Researcher: The target is a bacterial plasmid stabilization protein, possibly one domain of it, and the binder is a nanobody.

Target: MKLKIDKSFHKDIQKIRNASLNKRLVSLIERLKKINSLSELNSVKKLEGTTNSFRIKSGEYRIGLLLENDEIILVRCLPRKDIYKYFP

Starting nanobody: QVQLVESGGGLVQAGDSLRLSCAASGLTISSHRMGWFRQAPGREREFVASITKSGSTYYGTDSVKGRFAISRDNAKNTMYLQMNSLKPEDTAVYYCAALRRISRYTGTWYWGQGTQVTVSS

Co-folded model of the target and the binder:
């Protein structure tokens, strides 16, 4: 799928400074580029009450993303406890 | 008209093997990304495996990847899922799917009717 990375996602990753998460994110991004539907990724869930907001589980972290115009936008990467306070 | 017909499901015991078949009509499987999905009662539909036009394969989890193998026979216009070392948690309706492209990056799925696989302990 076509992928964009929002500035807020980049800032979140820099603050976390977790090498294990960074390795998982590289693999996730590579996987996202190779699929043609989010249904090919079992860690994805659509957020209730939204039209195009999703989250991906990665250990204790959650990746918030938007699906717009057949394009994935990575918006946030936060601890599980925080993602739903600040994303969408 | 696109039709996808799954077969080869049934009741088996843990540790057994099954091979599912998906016969396609109204499309050529070698020209489409093809996939297998499954749905257990009370659960969301789950990605099992896919095969690209070039023959690259992808699997939904490491557990499936070590036990299941997606393949196709282009001459028969048929896709397969070889399921080895079956476990009770593999119990589900299995769906064949073909990707309908919306763009070069994105698509949606044509779905088969499904075939039941039940694995008893």
């Amino acid at each position: 799928m076509k992928l964009k990375i929002d500035k807020s996602f980049h800032k979140d990753i820099q603050k976390i400074r977790n090498a294990s998460l960074n390795k998982r994110l590289v693999s996730l991004i590579e996987r996202l580029k190779k699929i043609n539907s989010l249904s090919e990724l079992n860690s994805v869930k659509k957020l209730e009450g939204t039209t195009n907001s999703f989250r991906i589980k990665s250990g204790e972290y959650r990746i918030g993303l938007l699906l717009e115009n057949d394009e994935i936008i990575l918006v946030r990467c936060l601890p599980r406890k925080d993602i739903y306070k600040y994303f969408p | 008209q696109v039709q996808l017909v799954e077969s080869g499901g049934g009741l088996v015991q843990a540790g057994d093997s099954l091979r599912l078949s998906c016969a396609a009509s109204g499309l050529t499987i070698s020209s489409h990304r093809m996939g297998w999905f499954r749905q257990a009662p009370g659960r969301e539909r789950e990605f099992v495996a896919s095969i690209t036009k070039s023959g690259s394969t992808y699997y939904g989890t490491d557990s499936v990847k070590g036990r299941f193998a997606i393949s196709r026979d282009n001459a028969k216009n048929t896709m397969y899922l070889q399921m080895n070392s079956l476990k009770p948690e593999d119990t589900a309706v299995y769906y064949c799917a073909a990707l309908r492209r919306i763009s070069r990056y994105t698509g949606t799925w044509y779905w088969g009717q499904g075939t039941q696989v039940t694995v008893s302990s």

Where is the site?

Modeller: It spans the target's helical and loop residues from R31 to N42, along with M1, K2, K45 and D70. Nanobody numbering is sequential, not an antibody scheme. All structures and outcomes here are predictions, and real binding may differ. Each design edits the parent, the best nanobody so far.

Researcher: What do Y105V and G107S, both in CDR3, do?

Modeller: The design underperforms badly in silico. In the parent, Y105 rests against target M1 and K2, and the backbones of Y105 and G107 hydrogen-bond to target N36. The variant has no reliable placement. Branched valine or the loss of flexible glycine may distort the loop.

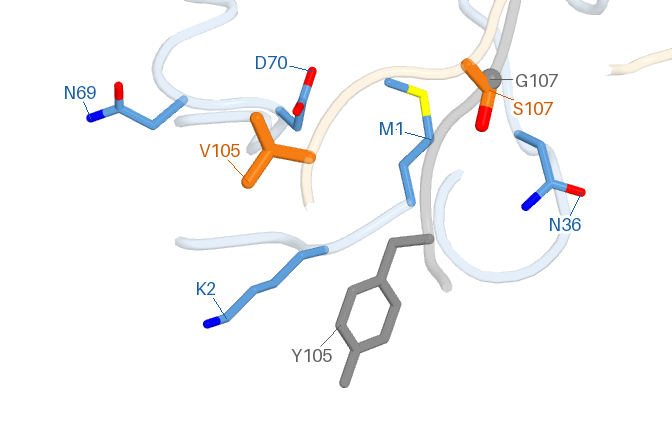
Y105V and G107S overlaid on the parent's pose near target M1, K2, N36 and D70, with old side chains gray, new ones orange and the target blue. Here and below, any dashes link polar atoms that lie close in one sampled model; some don't hold up in repeat predictions, and the text doesn't count them.

Researcher: And S103G with Y105S, in the same loop?

Modeller: Predicted binding is essentially unchanged, so the parent stays. Position 103 grazes target D70 either way. S105 keeps the contacts with target M1 and N36 and adds hydrogen bonds to K2 and D70, while binder R101 loses its bond to N36. The tyrosine ring seems dispensable.

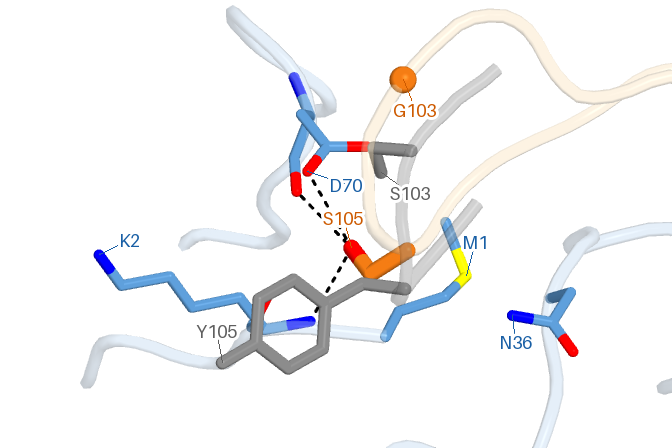
Y105S and S103G beside target M1, K2, N36 and D70.

Researcher: What about R33I in CDR1 with I102L in CDR3?

Modeller: The modelled interaction gets far weaker, with no dependable pose. R33 forms a salt bridge with target E40 and hydrogen-bonds to N36 and the K34 backbone, none of which an isoleucine side chain can do. I102 only brushes target D70, so R33I is the likelier cause.

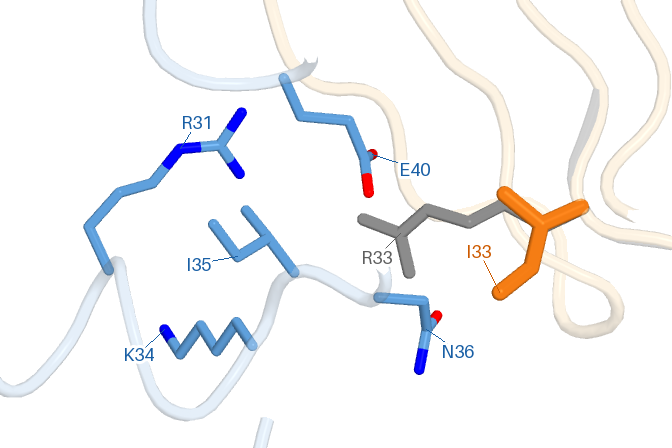
R33I overlaid on the parent's pose near target K34, N36 and E40.

Researcher: How do the CDR3 edits Y105D and T106A fare?

Modeller: They are expected to reduce affinity sharply, and the docking becomes uncertain. Aspartate replaces the ring lying on target M1 and K2 with a negative charge that nearby D70 may repel. Alanine lacks the hydroxyl and bulk of T106, which hydrogen-bonds to and leans on target D70.

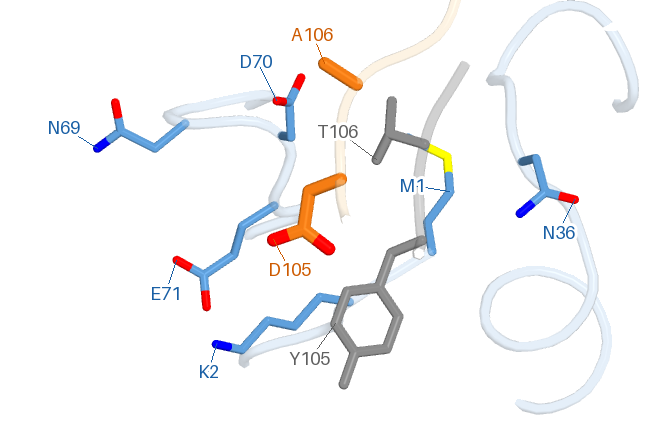
Y105D and T106A overlaid on the parent's pose near target M1, K2 and D70.

Researcher: What happens with L99A and R104M, also in CDR3?

Modeller: This design is predicted to bind much worse and finds no convincing pose. L99 sits against target N36, which R104 hardly reaches. Alanine could leave a gap there, though removing the arginine's charge may also matter.

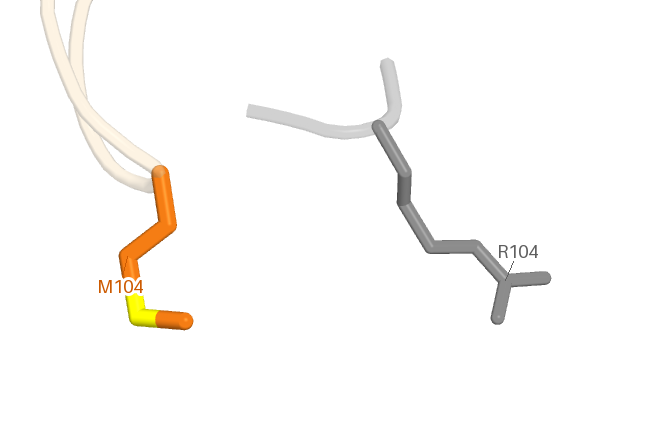
R104M overlaid on the parent's pose, with no target residue close enough to draw.

Researcher: And R33K in CDR1 with S56I in CDR2?

Modeller: The design outperforms the parent in silico and takes its place. K33 keeps the salt bridge to target E40 and the hydrogen bonds to K34 and N36, though it no longer packs against N36 and E40. Binder R101 loses its bond to target N36, and W109 its contact with S37. Position 56 has no consistent partner before or after. Lysine preserves the charge pairing, but the contacts don't explain the gain.

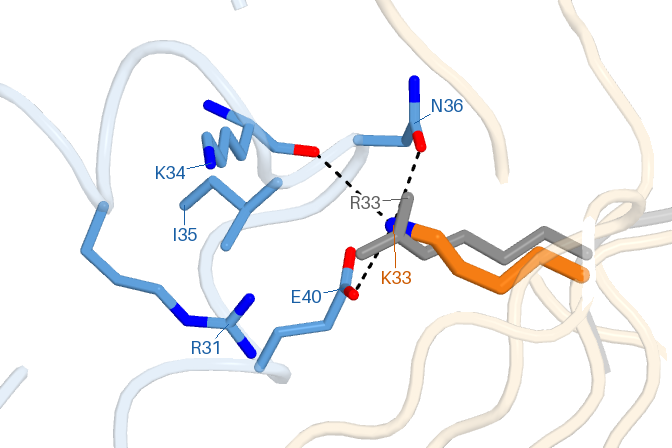
R33K beside target K34, N36 and E40.

Researcher: From that parent, what do Y105S and T108D in CDR3 do?

Modeller: The modelled interaction gets stronger, so both edits carry forward. S105 gives up the ring's contact with target K2 but still touches M1 and bonds to N36 through its backbone. Neither residue at 108 engages the target steadily, and binder S103 and T106 lose hydrogen bonds to target D70. Y105S brought no gain alongside S103G, so T108D or the changed background may contribute.

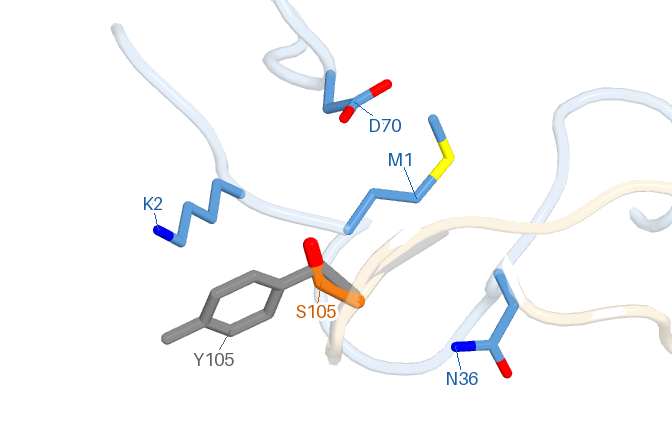
Y105S beside target M1, K2, N36 and D70.

Researcher: What about Y58H in CDR2 with G107W in CDR3?

Modeller: A large drop in affinity is expected, and no pose is trustworthy. Y58 lies against target R31 and K34, where histidine offers a smaller, more polar ring. G107 pairs backbone to backbone with target N36, a close approach that may leave no room for tryptophan.

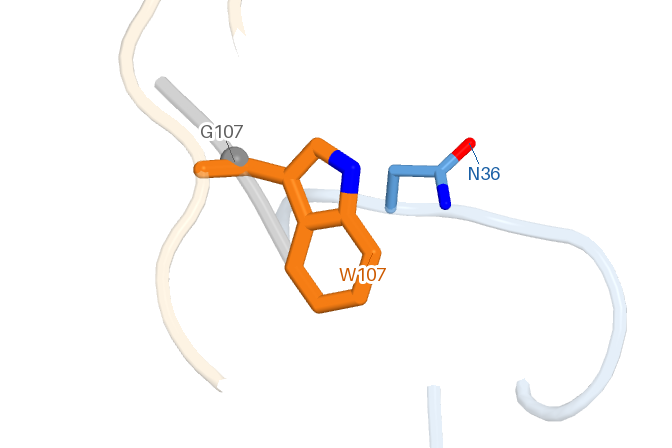
G107W overlaid on the parent's pose near target N36.

Researcher: And Y58S in CDR2 with S103L in CDR3?

Modeller: That pair underperforms by a wide margin in silico. Serine loses the tyrosine's hold on target R31 and K34, whose long, charged side chains suit an aromatic ring. L103 still just skims target D70. Binder K33 and W109 gain some packing, but S105 comes away from target M1 and N36, so both edges of the interface appear to loosen.

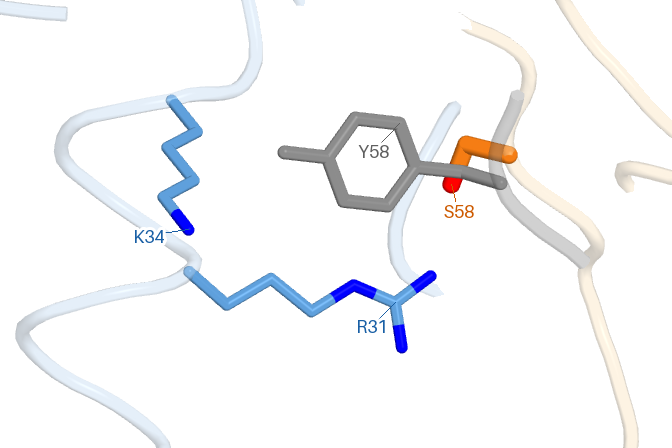
Y58S beside target R31 and K34.

Researcher: How does S103L do with L99S, within CDR3?

Modeller: Binding is predicted to be far worse, with the placement unresolved. Serine removes the hydrophobic bulk that L99 sets against target N36, while leucine enlarges a residue at the fringe of D70. Either could unsettle the loop.

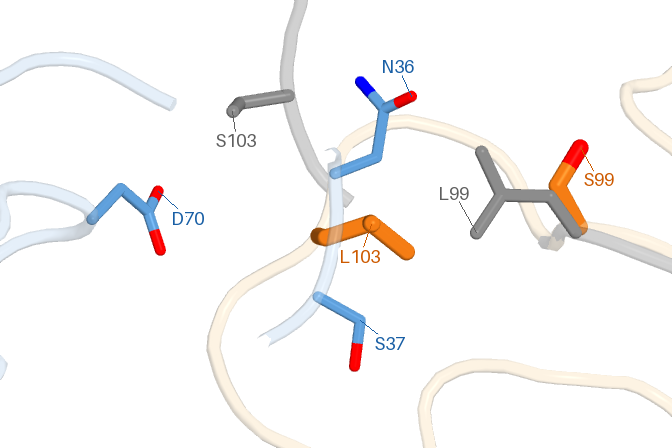
S103L and L99S overlaid on the parent's pose near target N36, S37 and D70.

Researcher: What about K33R in CDR1 with S105M in CDR3?

Modeller: The modelled interaction gets much weaker. Arginine keeps lysine's links to target N36 and E40 and adds contacts with K34 and I35, but the nanobody shifts. M105 meets target K46 instead of M1 and N36. Binder G107 loses its bond to target N36, T106 leaves D70, and Y58 leaves R31. New contacts, such as binder S50 with target E40, apparently don't compensate.

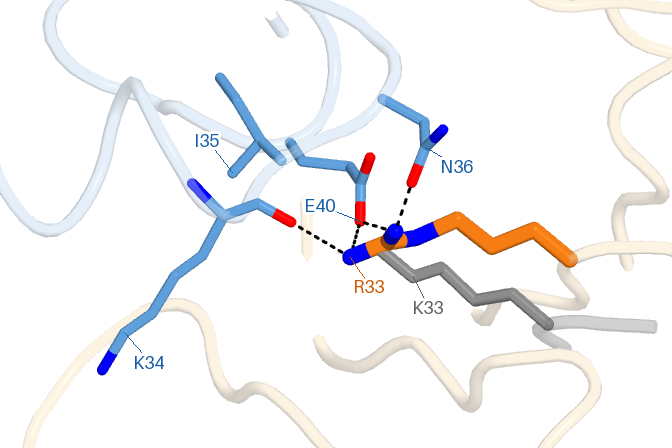
K33R beside target K34, I35, N36 and E40.

Researcher: And I102V with S103A, in CDR3?

Modeller: These edits are expected to reduce affinity greatly. Position 102 has no steady target partner and 103 only grazes target D70, before and after. Yet binder S105 loses target M1 and N36, which suggests that these residues help shape the loop.

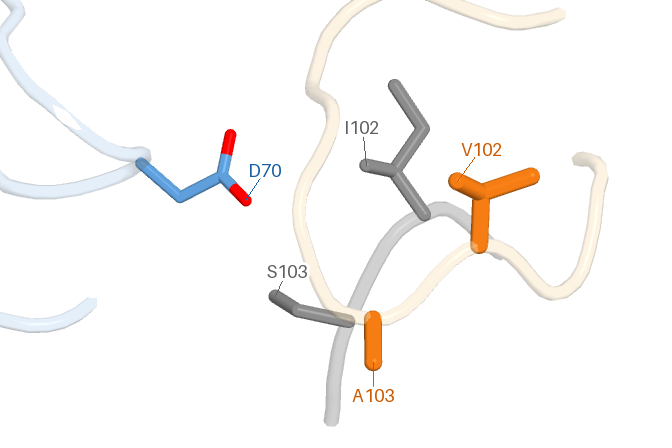
S103A and I102V near target D70.

Researcher: What do L99H and S105N do to that loop?

Modeller: The design falls far below the parent in silico and has no reliable pose. Histidine puts a polar ring where leucine meets target N36, and asparagine enlarges the serine that contacts M1 and N36. Size alone seems an unlikely explanation at 105, since tyrosine fits there in earlier parents.

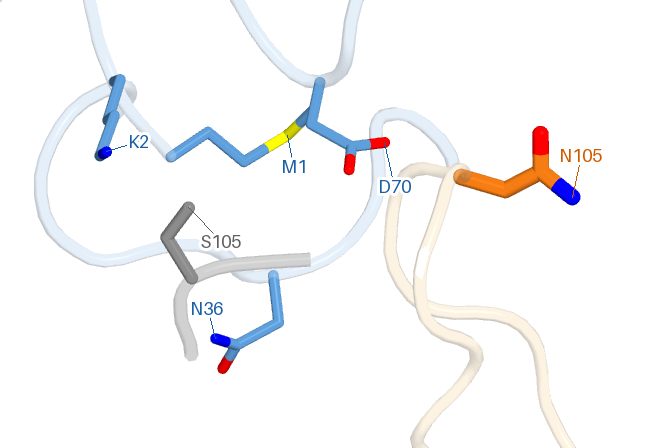
S105N overlaid on the parent's pose near target M1, K2, N36 and D70.

Researcher: How about S50Y in CDR2 with G107S in CDR3?

Modeller: It is predicted to bind much worse, and its docking is unclear. S50 lies just within reach of target E40, where tyrosine might crowd the salt bridge from binder K33. Serine may disturb the backbone pairing of G107 with target N36.

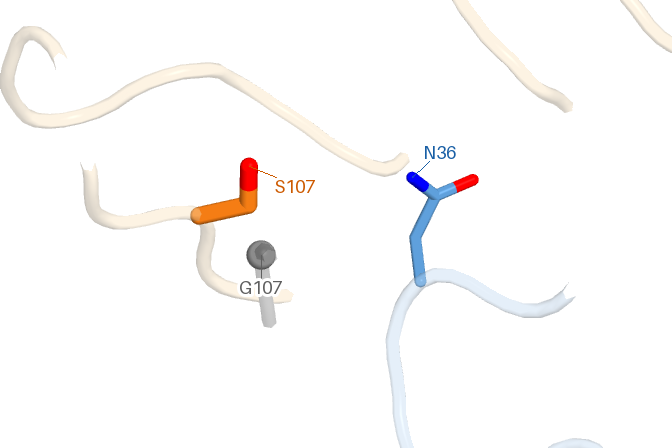
G107S overlaid on the parent's pose near target N36.

Researcher: And K33R in CDR1 with Y58I in CDR2?

Modeller: The modelled interaction weakens greatly as the pose moves. R33 retains target N36 and E40 and adds K34 and I35. I58 touches target K34 and I35 but not R31. Despite new contacts from binder S50, Y59 and I102, S105 loses target M1 and N36, and T106 loses D70. Arginine's longer reach may favor this displaced pose, although the starting design accommodates it.

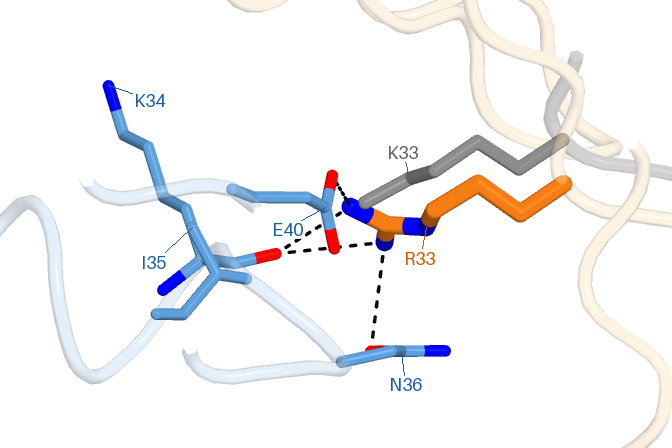
K33R next to target K34, I35, N36 and E40.

Researcher: What if K33R comes with S50K in CDR2?

Modeller: Expected affinity falls steeply, and no pose stands out. K33 already pairs with target E40, which S50 only brushes. Another positive charge might seem to suit that glutamate, but two long basic side chains could crowd and repel each other.

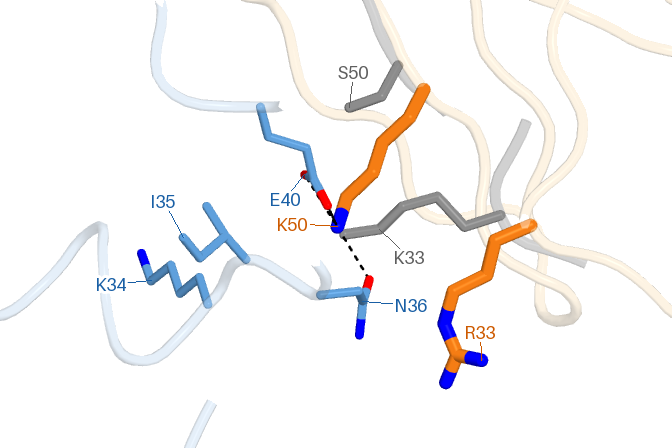
K33R and S50K overlaid on the parent's pose near target K34, N36 and E40.

Researcher: And S50N in CDR2 with S105N in CDR3?

Modeller: The design heavily underperforms in silico, without a dependable placement. Both serines become larger amides, one beside target E40 and the other against M1 and N36. Polarity alone seems insufficient, though either edit could be responsible.

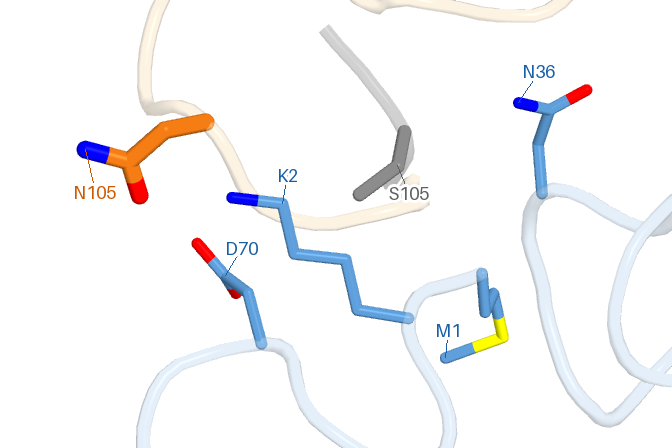
S105N laid onto the parent's pose beside target M1, K2, N36 and D70.

Researcher: Which design is best overall?

Modeller: The one carrying R33K, S56I, Y105S and T108D. It is predicted to bind far better than the start, with a confidently modelled interface.

Final nanobody: QVQLVESGGGLVQAGDSLRLSCAASGLTISSHKMGWFRQAPGREREFVASITKSGITYYGTDSVKGRFAISRDNAKNTMYLQMNSLKPEDTAVYYCAALRRISRSTGDWYWGQGTQVTVSS

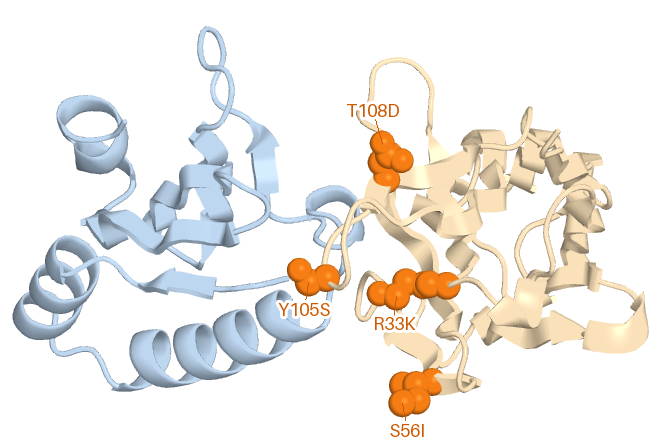
The final complex, with the target pale blue, the binder pale orange and side chains that differ from the start as orange spheres.

Researcher: What does this target want from a binder?

Modeller: The predictions favor a positive charge at binder position 33, lysine in the best design, bridging to target E40 and hydrogen-bonding to N36. Target N36 also meets L99 and the backbones of S105 and G107, so leucine, serine and flexible glycine suit those places. Binder Y58 supplies an aromatic face for target R31 and K34, and T106 rests on D70. The unedited binder residues F37, F47 and W109 cover target S39 and E40, with the F47 backbone bonding to N42.

The predictions disfavor larger side chains at binder 50 or 107, replacing L99 or Y58, and edits that pull CDR3 off target N36, even when they add contacts elsewhere. Because every edit comes in a pair, these preferences for single positions remain inferences.